A nanobody against a DUF559 domain-containing protein

The target is a DUF559 domain-containing protein, and the surface the nanobody comes to cover consists of short stretches of strand and the loops beside them. It mixes a tyrosine, small alanines and several prolines with positively charged arginines. All structures and effects here come from computer prediction of the interface, and none has been confirmed by experiment.

Target sequence: MDDLAERLAELTFAGLTQDEVTGRIIDEVAAWGLARGWRVYRRAPSVVRLPPPMDKQHSVLDVALARPAAPPIVVEVDHTDRRRTVDKLLAEAEAGRIAVWIRWGPGRFNEPPAPIHMIGLPVTRGQGRYSRRSGPDRPAPTHSAAPPTAGEAAELPLPEAAESPLPEQGGRRL

Starting nanobody: EVQLVESGGGVVQPGGSLRLSCVASRIDFEIAVMAWYRQTPGNQRDWLATILHNGDTEYADSVKGRFTVSRDNAKNTVYLQMNSLRPEDTALYYCRDAFSPYWGQGTLVTVSS

A model of the two together, with the target as the first chain:
């Protein structure tokens, strides 16, 4: 977990929309998992089902990381403090996964209940857009942490097509 | 408790073929992401192939074009068809639900001339 937090601390961007920030963070988590030689799955099914009438379908996690010799890591990335994300991550932890919540925003972040691991990512907001500088002299990665290719990470399809909005989506603090 | 039972291993000549099976019980197979791994003595398990709940597949470069993963959800079973086998494919083969910590006992594949 500390390794992911350190990687995210170096993440920089300028003038992104909320969806772009969330996507950028998800891409960085995927790149982190790939660099460690793990299998990375975007939009993975959660153990939590959608509410009726869609309860034959499962909620979606932003990223899941399958490790051959350790429990899987599941990751949710949120701009806001979402109770249903906490409930989902608690259920994932009870199912034997390492649950990680990446919170990003201009304010402070409320601590989730154990055993959820939280990584807070401060940003500044201006003119309806979000920016982040990692430190006074820290340059961004060669390309602002764009992952090498999303093609190296498996992307799980959404659950069977349904008319419901899906909640939006993984080591190591052991 | 999740159980994984691999079978279909055996001895085969180089260039031969073998089909492995894995029966998984007590999992929600409808959403399972199933994967195959192999292990040689003294080494970690290496990922080979994944089949997603919708049937989509991925392969490690070392087996791409030679191995095919498939699933039969009615039987809670995943398969690994192995073609053009090489001596370096000799290993203990495991299946796994990618999001479960459980492993089976594996099935041994020996490729020898």
């Amino acid at each position: 977990m500390d390794d992911l937090a350190e990687r995210l601390a170096e993440l920089t961007f300028a003038g992104l929309t909320q969806d772009e920030v969330t996507g950028r963070i998800i891409d960085e988590v995927a790149a982190w998992g790939l660099a460690r030689g793990w299998r990375v799955y975007r939009r993975a099914p959660s153990v939590v089902r959608l509410p009726p009438p869609m309860d034959k379908q499962h909620s979606v996690l932003d990223v899941a990381l399958a490790r051959p010799a350790a429990p899987p890591i599941v990751v949710e990335v949120d701009h806001t403090d979402r109770r249903r994300t906490v409930d989902k991550l608690l259920a994932e932890a009870e199912a034997g996964r390492i649950a990680v919540w990446i919170r990003w925003g201009p304010g402070r972040f409320n601590e989730p209940p154990a055993p959820i691991h939280m990584i807070g990512l401060p940003v500044t907001r201006g003119q309806g857009r979000y920016s982040r500088r990692s430190g006074p002299d820290r340059p961004a990665p060669t390309h602002s942490a764009a992952p090498p290719t999303a093609g190296e990470a498996a992307e799980l399809p959404l659950p069977e097509a349904a008319e419901s909005p899906l909640p939006e989506q993984g080591g190591r603090r052991l | 408790e999740v159980q994984l039972v691999e079978s279909g291993g055996g001895v085969v000549q180089p260039g031969g073929s073998l089909r492995l099976s894995c029966v998984a019980s007590r999992i929600d197979f409808e959403i399972a992401v199933m994967a195959w791994y192999r292990q040689t003595p003294g080494n970690q398990r290496d990922w080979l192939a994944t089949i997603l709940h919708n049937g989509d597949t991925e392969y490690a470069d070392s087996v791409k074009g030679r191995f095919t993963v498939s699933r039969d959800n009615a039987k809670n079973t995943v398969y690994l068809q192995m073609n053009s086998l090489r001596p370096e494919d000799t290993a203990l083969y495991y299946c796994r639900d990618a999001f479960s910590p459980y492993w089976g006992q594996g099935t041994l594949v020996t490729v020898s001339s």

Residues are numbered sequentially along each chain, not by an antibody scheme. Each step makes one swap in the parent, the best design so far. The starting nanobody cannot be placed reliably on the target.

What does reversing a charge in CDR1 with E30R do?

Result: Predicted affinity is about the same. Neither version settles into a dependable pose, so there are no contacts to interpret, and the parent stays.

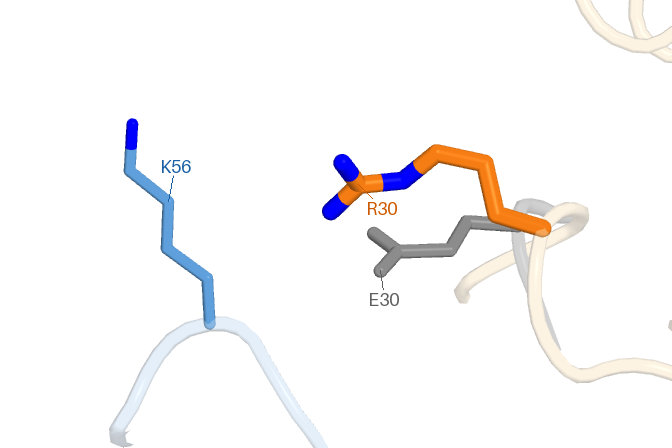
E30R near target K56, with the old side chain in gray, the new one in orange and target residues in blue. These views use one predicted model apiece and draw its polar contacts as dashes; the description keeps to bonds found in a majority of the models.

Does N54T, an exchange of small polar residues in CDR2, make a difference?

Result: There is little change in predicted affinity. The binder's placement remains uncertain, and it keeps N54.

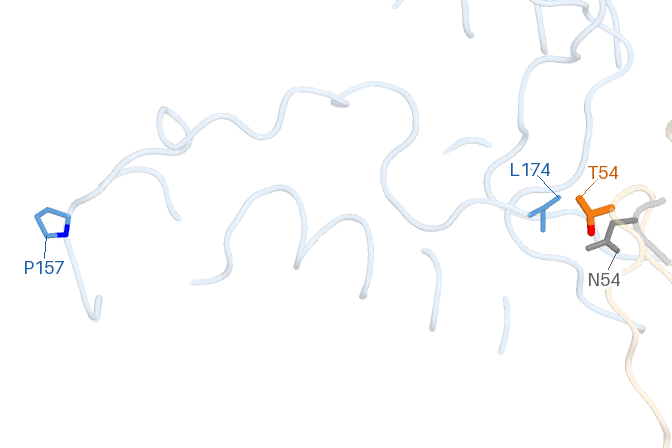
N54T with target P157 and L174.

What happens when F99L replaces an aromatic ring in CDR3 with a branched side chain?

Result: Predicted affinity increases, and this design becomes the parent. A credible pose emerges, with binder L99 resting against target A64 and making a backbone hydrogen bond to target R97. Leucine may fit this spot more easily, though the earlier design offers no reliable contacts for comparison.

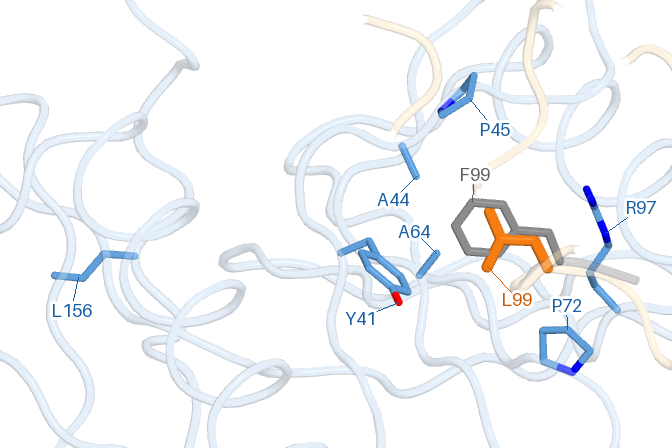
F99L among target residues including Y41, A64 and R97.

How does T50K, which puts a long, positive side chain in CDR2, fare?

Result: Predicted affinity decreases sharply. The parent's T50 lies against target Y41 and hydrogen-bonds to it, whereas the lysine variant has no trustworthy pose. Lysine is probably too long to reproduce that close pairing, and its charge may be unwelcome near target R39.

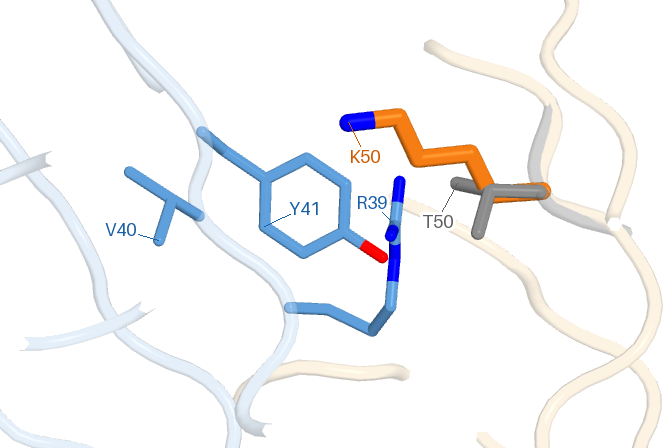
T50K laid onto the parent's pose, beside target R39, V40 and Y41.

Does trimming one carbon from CDR1 with I31V matter?

Result: Predicted affinity holds roughly steady. The pose shifts, but valine touches target P45 and H58 just as isoleucine does, suggesting that either branched side chain serves. The parent retains I31.

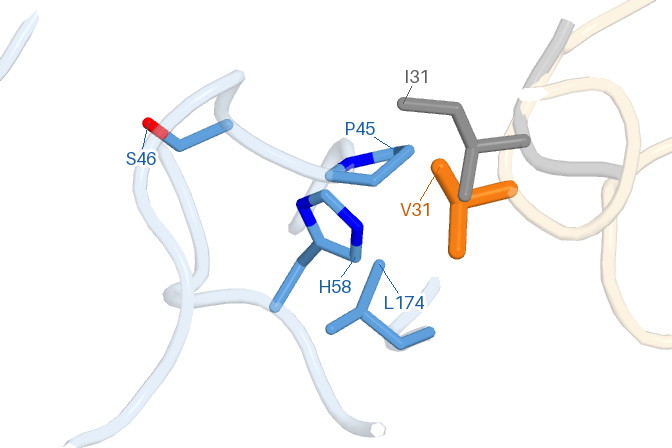
I31V with target P45, S46 and H58.

What comes of D28Y, an acid exchanged for an aromatic residue in CDR1?

Result: The swap decreases predicted affinity and is dropped. Binder D28 forms a salt bridge with target R49, while tyrosine, in a shifted pose, only grazes target R49 and H58. Such light contact seems a poor substitute for the charge pair.

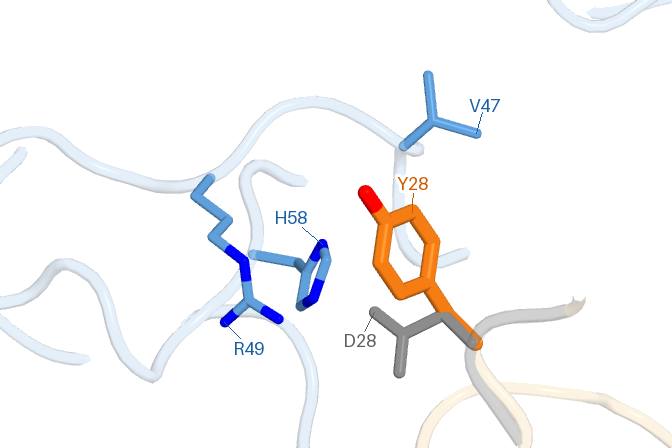
D28Y near target V47, R49 and H58, with the old binder laid onto the new pose.

What is the effect of P101I in CDR3?

Result: Predicted affinity increases, and P101I joins F99L in the parent. The binder's proline has no consistent contact with the target, but isoleucine reaches target P71 as the pose adjusts. The gain could come from this nonpolar contact, from freeing the backbone of proline's constraint, or from both.

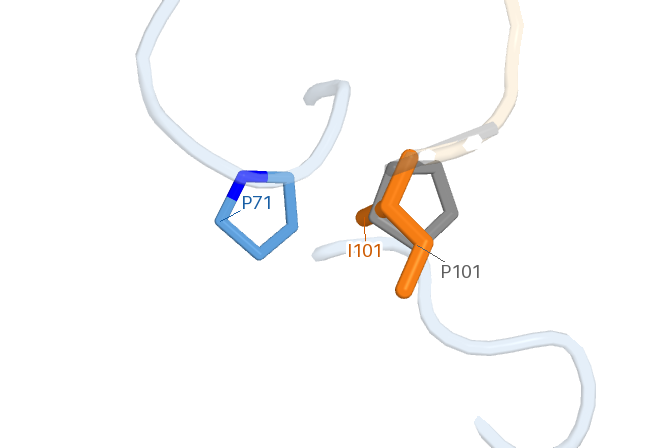
P101I beside target P71.

With I101 in place, what does restoring phenylalanine through L99F do?

Result: A large decrease in predicted affinity follows, so leucine stays. Phenylalanine keeps the contact with target A64 and the backbone hydrogen bond to target R97, and also touches target Y41, A44 and L156. However, the binder moves, and its I31 loses contact with target P45. The ring appears to gain local contacts at the expense of the overall fit.

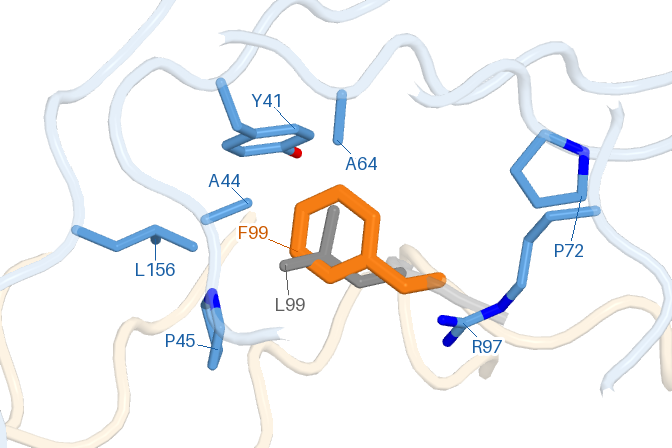
L99F among target Y41, A44, A64, R97 and L156, with the old binder laid onto the new pose.

How does the design respond to A98E, which adds an acid to CDR3?

Result: Predicted affinity increases greatly, and the swap is carried forward. Binder A98 simply sits against target Y41. In an adjusted pose, glutamate keeps that contact, adds a hydrogen bond to the tyrosine and reaches target A66. It plausibly suits the site because its carbon stem can pack while its tip accepts a hydrogen bond, in surroundings rich in arginine.

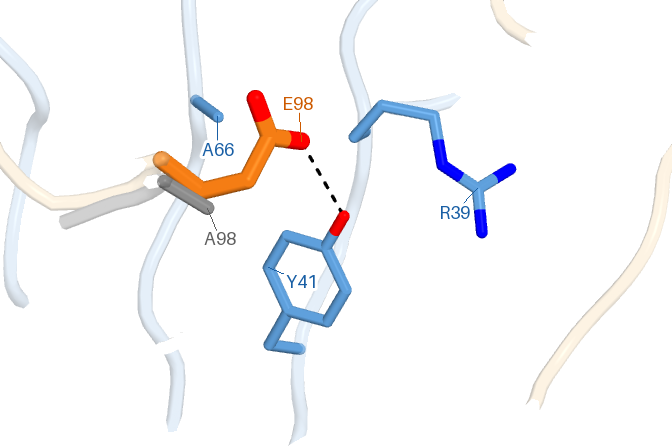
A98E with target R39, Y41 and A66.

Does shortening a CDR1 acid with E30D change anything?

Result: Predicted affinity is essentially unchanged. Although the pose moves, neither acid holds a lasting contact with the target, and the parent keeps E30.

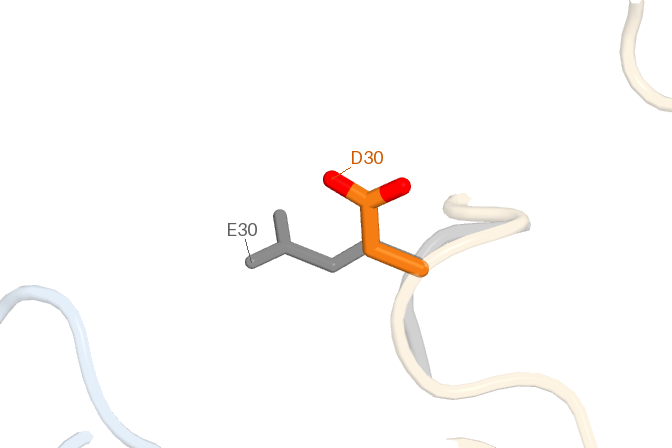
E30D with the old binder laid onto the new pose and no target residue near enough to draw.

What follows when R96L makes a charged CDR3 position nonpolar?

Result: Predicted affinity decreases steeply. Binder R96 hydrogen-bonds to the backbone of target R67, which a leucine side chain cannot do, and leucine finds no stable contact of its own. The altered pose lets binder E30 form a salt bridge with target R49, evidently too little to compensate.

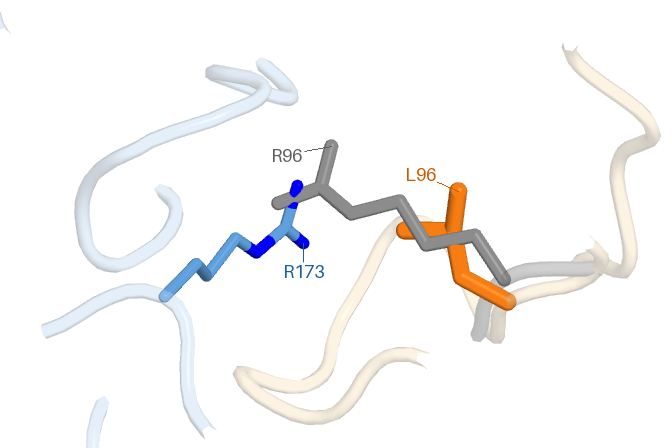
R96L with target R173, the old binder laid onto the new pose.

What about a large aromatic residue at the same position, R96W?

Result: Here too, predicted affinity falls far below the parent's. The bond to the backbone of target R67 disappears, and tryptophan only brushes target P68. As the pose shifts, binder V33 also comes away from target P45. Bulk alone does not seem to replace arginine's flexible reach.

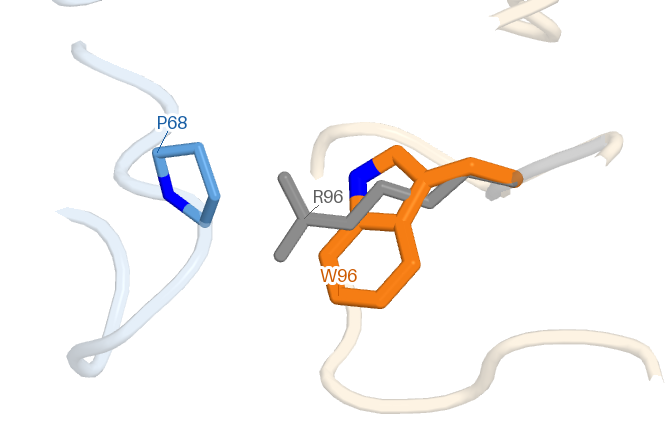
R96W beside target P68, with the old binder laid onto the new pose.

And what does the opposite charge, R96E, bring?

Result: It brings another large decrease in predicted affinity, and R96 stays. Glutamate makes no persistent target contact. In the changed pose, binder L99 gains contact with target P45, but the framework residue W103 loses both its packing against target P68 and its hydrogen bond to that residue's backbone. All three replacements give up the bond to target R67, suggesting that it helps hold the binder in position.

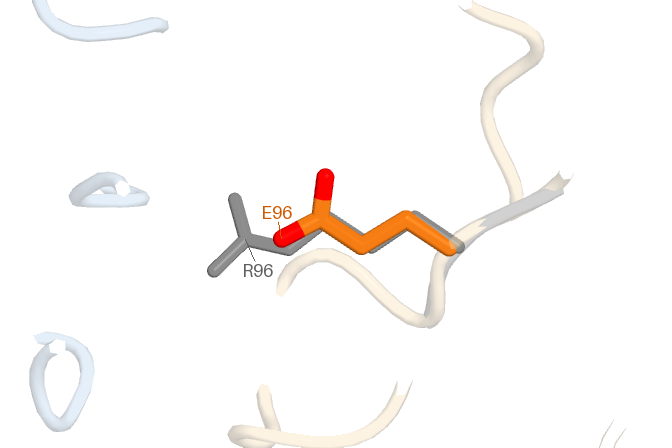
R96E with the old binder laid onto the new pose and no target residue within drawing range.

How does I101M, with its longer, unbranched side chain, compare in CDR3?

Result: Predicted affinity stays about level, and I101 remains. Methionine preserves the contact with target P71 and extends to target A70. Nonpolar contact with the proline may be all this position needs to supply.

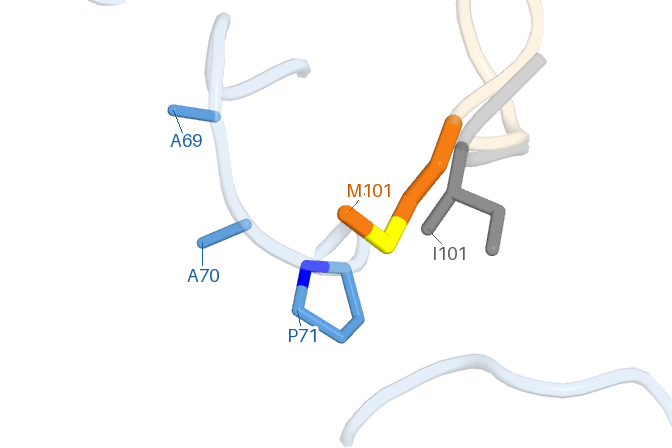
I101M alongside target A69, A70 and P71.

What does enlarging a CDR2 ring with H53Y do?

Result: Predicted affinity decreases markedly, so the parent keeps H53. Both rings lie against target P45, and although the pose shifts, the contacts do not explain the loss.

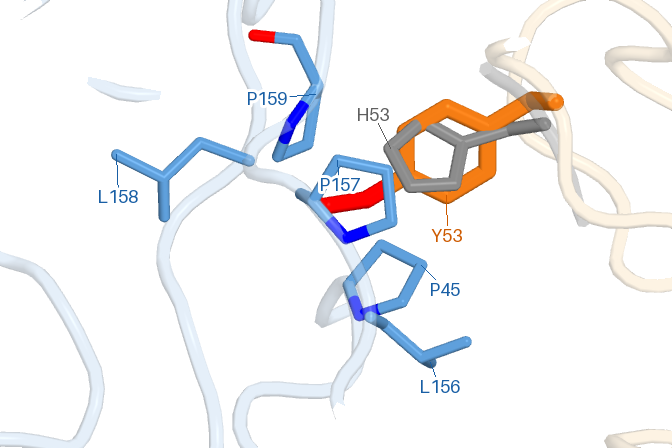
H53Y near target P45 and L156 through P159, with the old binder laid onto the new pose.

What happens with L99N, which makes this CDR3 side chain polar at a similar size?

Result: The swap causes a large decrease in predicted affinity. The backbone hydrogen bond to target R97 survives, but the packing against target A64 is gone. The binder shifts, and its E30 gains a salt bridge with target R49 without rescuing the design. An amide is probably a poor match for this nonpolar spot.

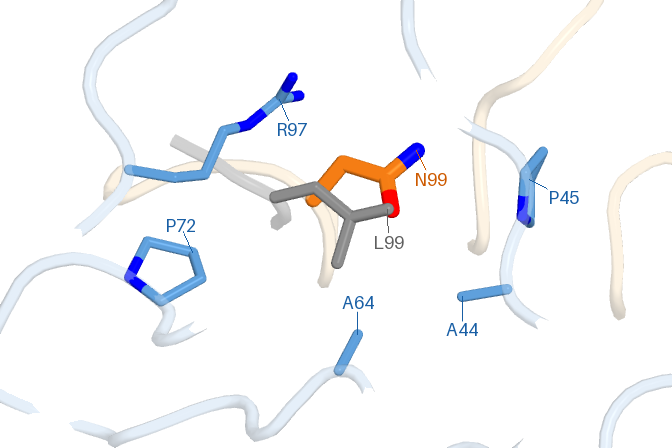
L99N among target A44, P45, A64, P72 and R97.

How does a flexible, nonpolar side chain do there, with L99M?

Result: Predicted affinity is comparable to the parent's, and L99 is retained. Methionine keeps the contact with target A64 and the backbone hydrogen bond to target R97, and also leans against that arginine. Taken together, the variants suggest that this position calls for a nonpolar chain without a bulky ring.

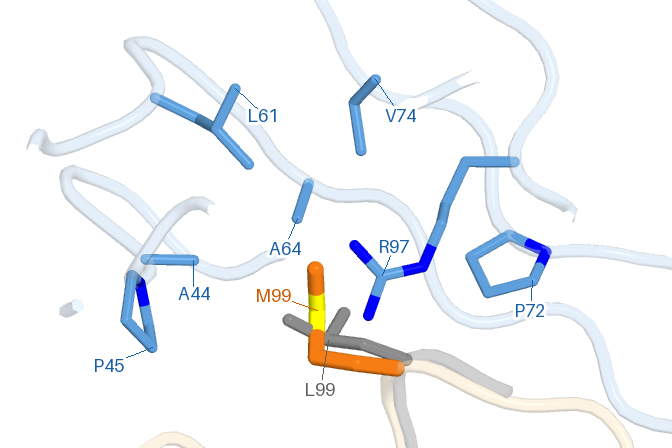
L99M with surrounding target residues including A64, P72 and R97.

Does adding a negative charge to CDR2 with N54D have an effect?

Result: Predicted affinity barely moves, and the parent stands. The pose shifts, but neither asparagine nor aspartate engages the target consistently.

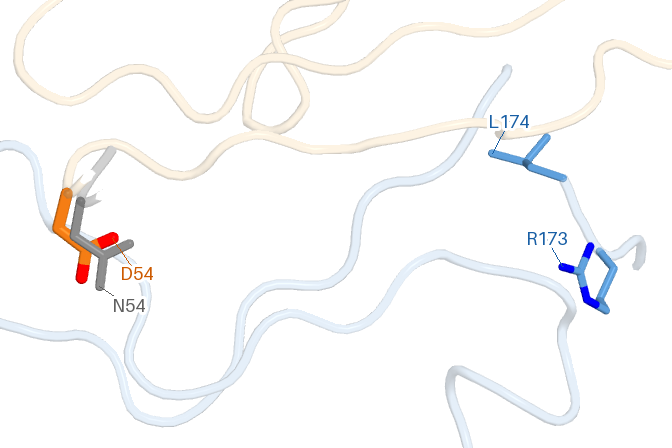
N54D with target R173 and L174.

The best design overall carries A98E/F99L/P101I, all in CDR3. Its predicted affinity is far above that of the starting nanobody, and its interface is modelled with confidence.

Final nanobody: EVQLVESGGGVVQPGGSLRLSCVASRIDFEIAVMAWYRQTPGNQRDWLATILHNGDTEYADSVKGRFTVSRDNAKNTVYLQMNSLRPEDTALYYCRDELSIYWGQGTLVTVSS

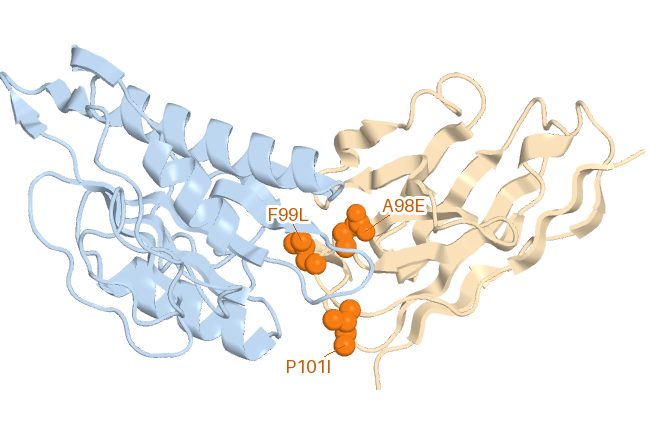
The final complex, with the target in pale blue, the binder in pale orange and the side chains of A98E/F99L/P101I as orange spheres.

What does this target want from a binder? The predictions favor a CDR3 that combines hydrogen bonding with moderate nonpolar bulk. That means arginine at 96 to reach the backbone of target R67, glutamate at 98 to engage target Y41 and A66, leucine or methionine at 99 against target A64, and isoleucine or methionine at 101 against target P71.

Around that loop, they favor T50 as a second hydrogen-bonding partner for target Y41, H53 against target P45, and isoleucine or valine at 31 against target P45 and H58. The modelled interface also includes binder V33 on target Y41 and P45, binder W103 on target P68, and binder W47 and E58 at target R39, the latter through a salt bridge, although no swap tests these directly.

The predictions argue against replacing binder R96, placing phenylalanine or asparagine at 99, lysine at 50, or tyrosine at 28 or 53, while the swaps tried at 30 and 54 make little difference. Extra contacts alone do not ensure higher predicted affinity: the favored side chains fit their own spot while leaving the rest of the interface intact.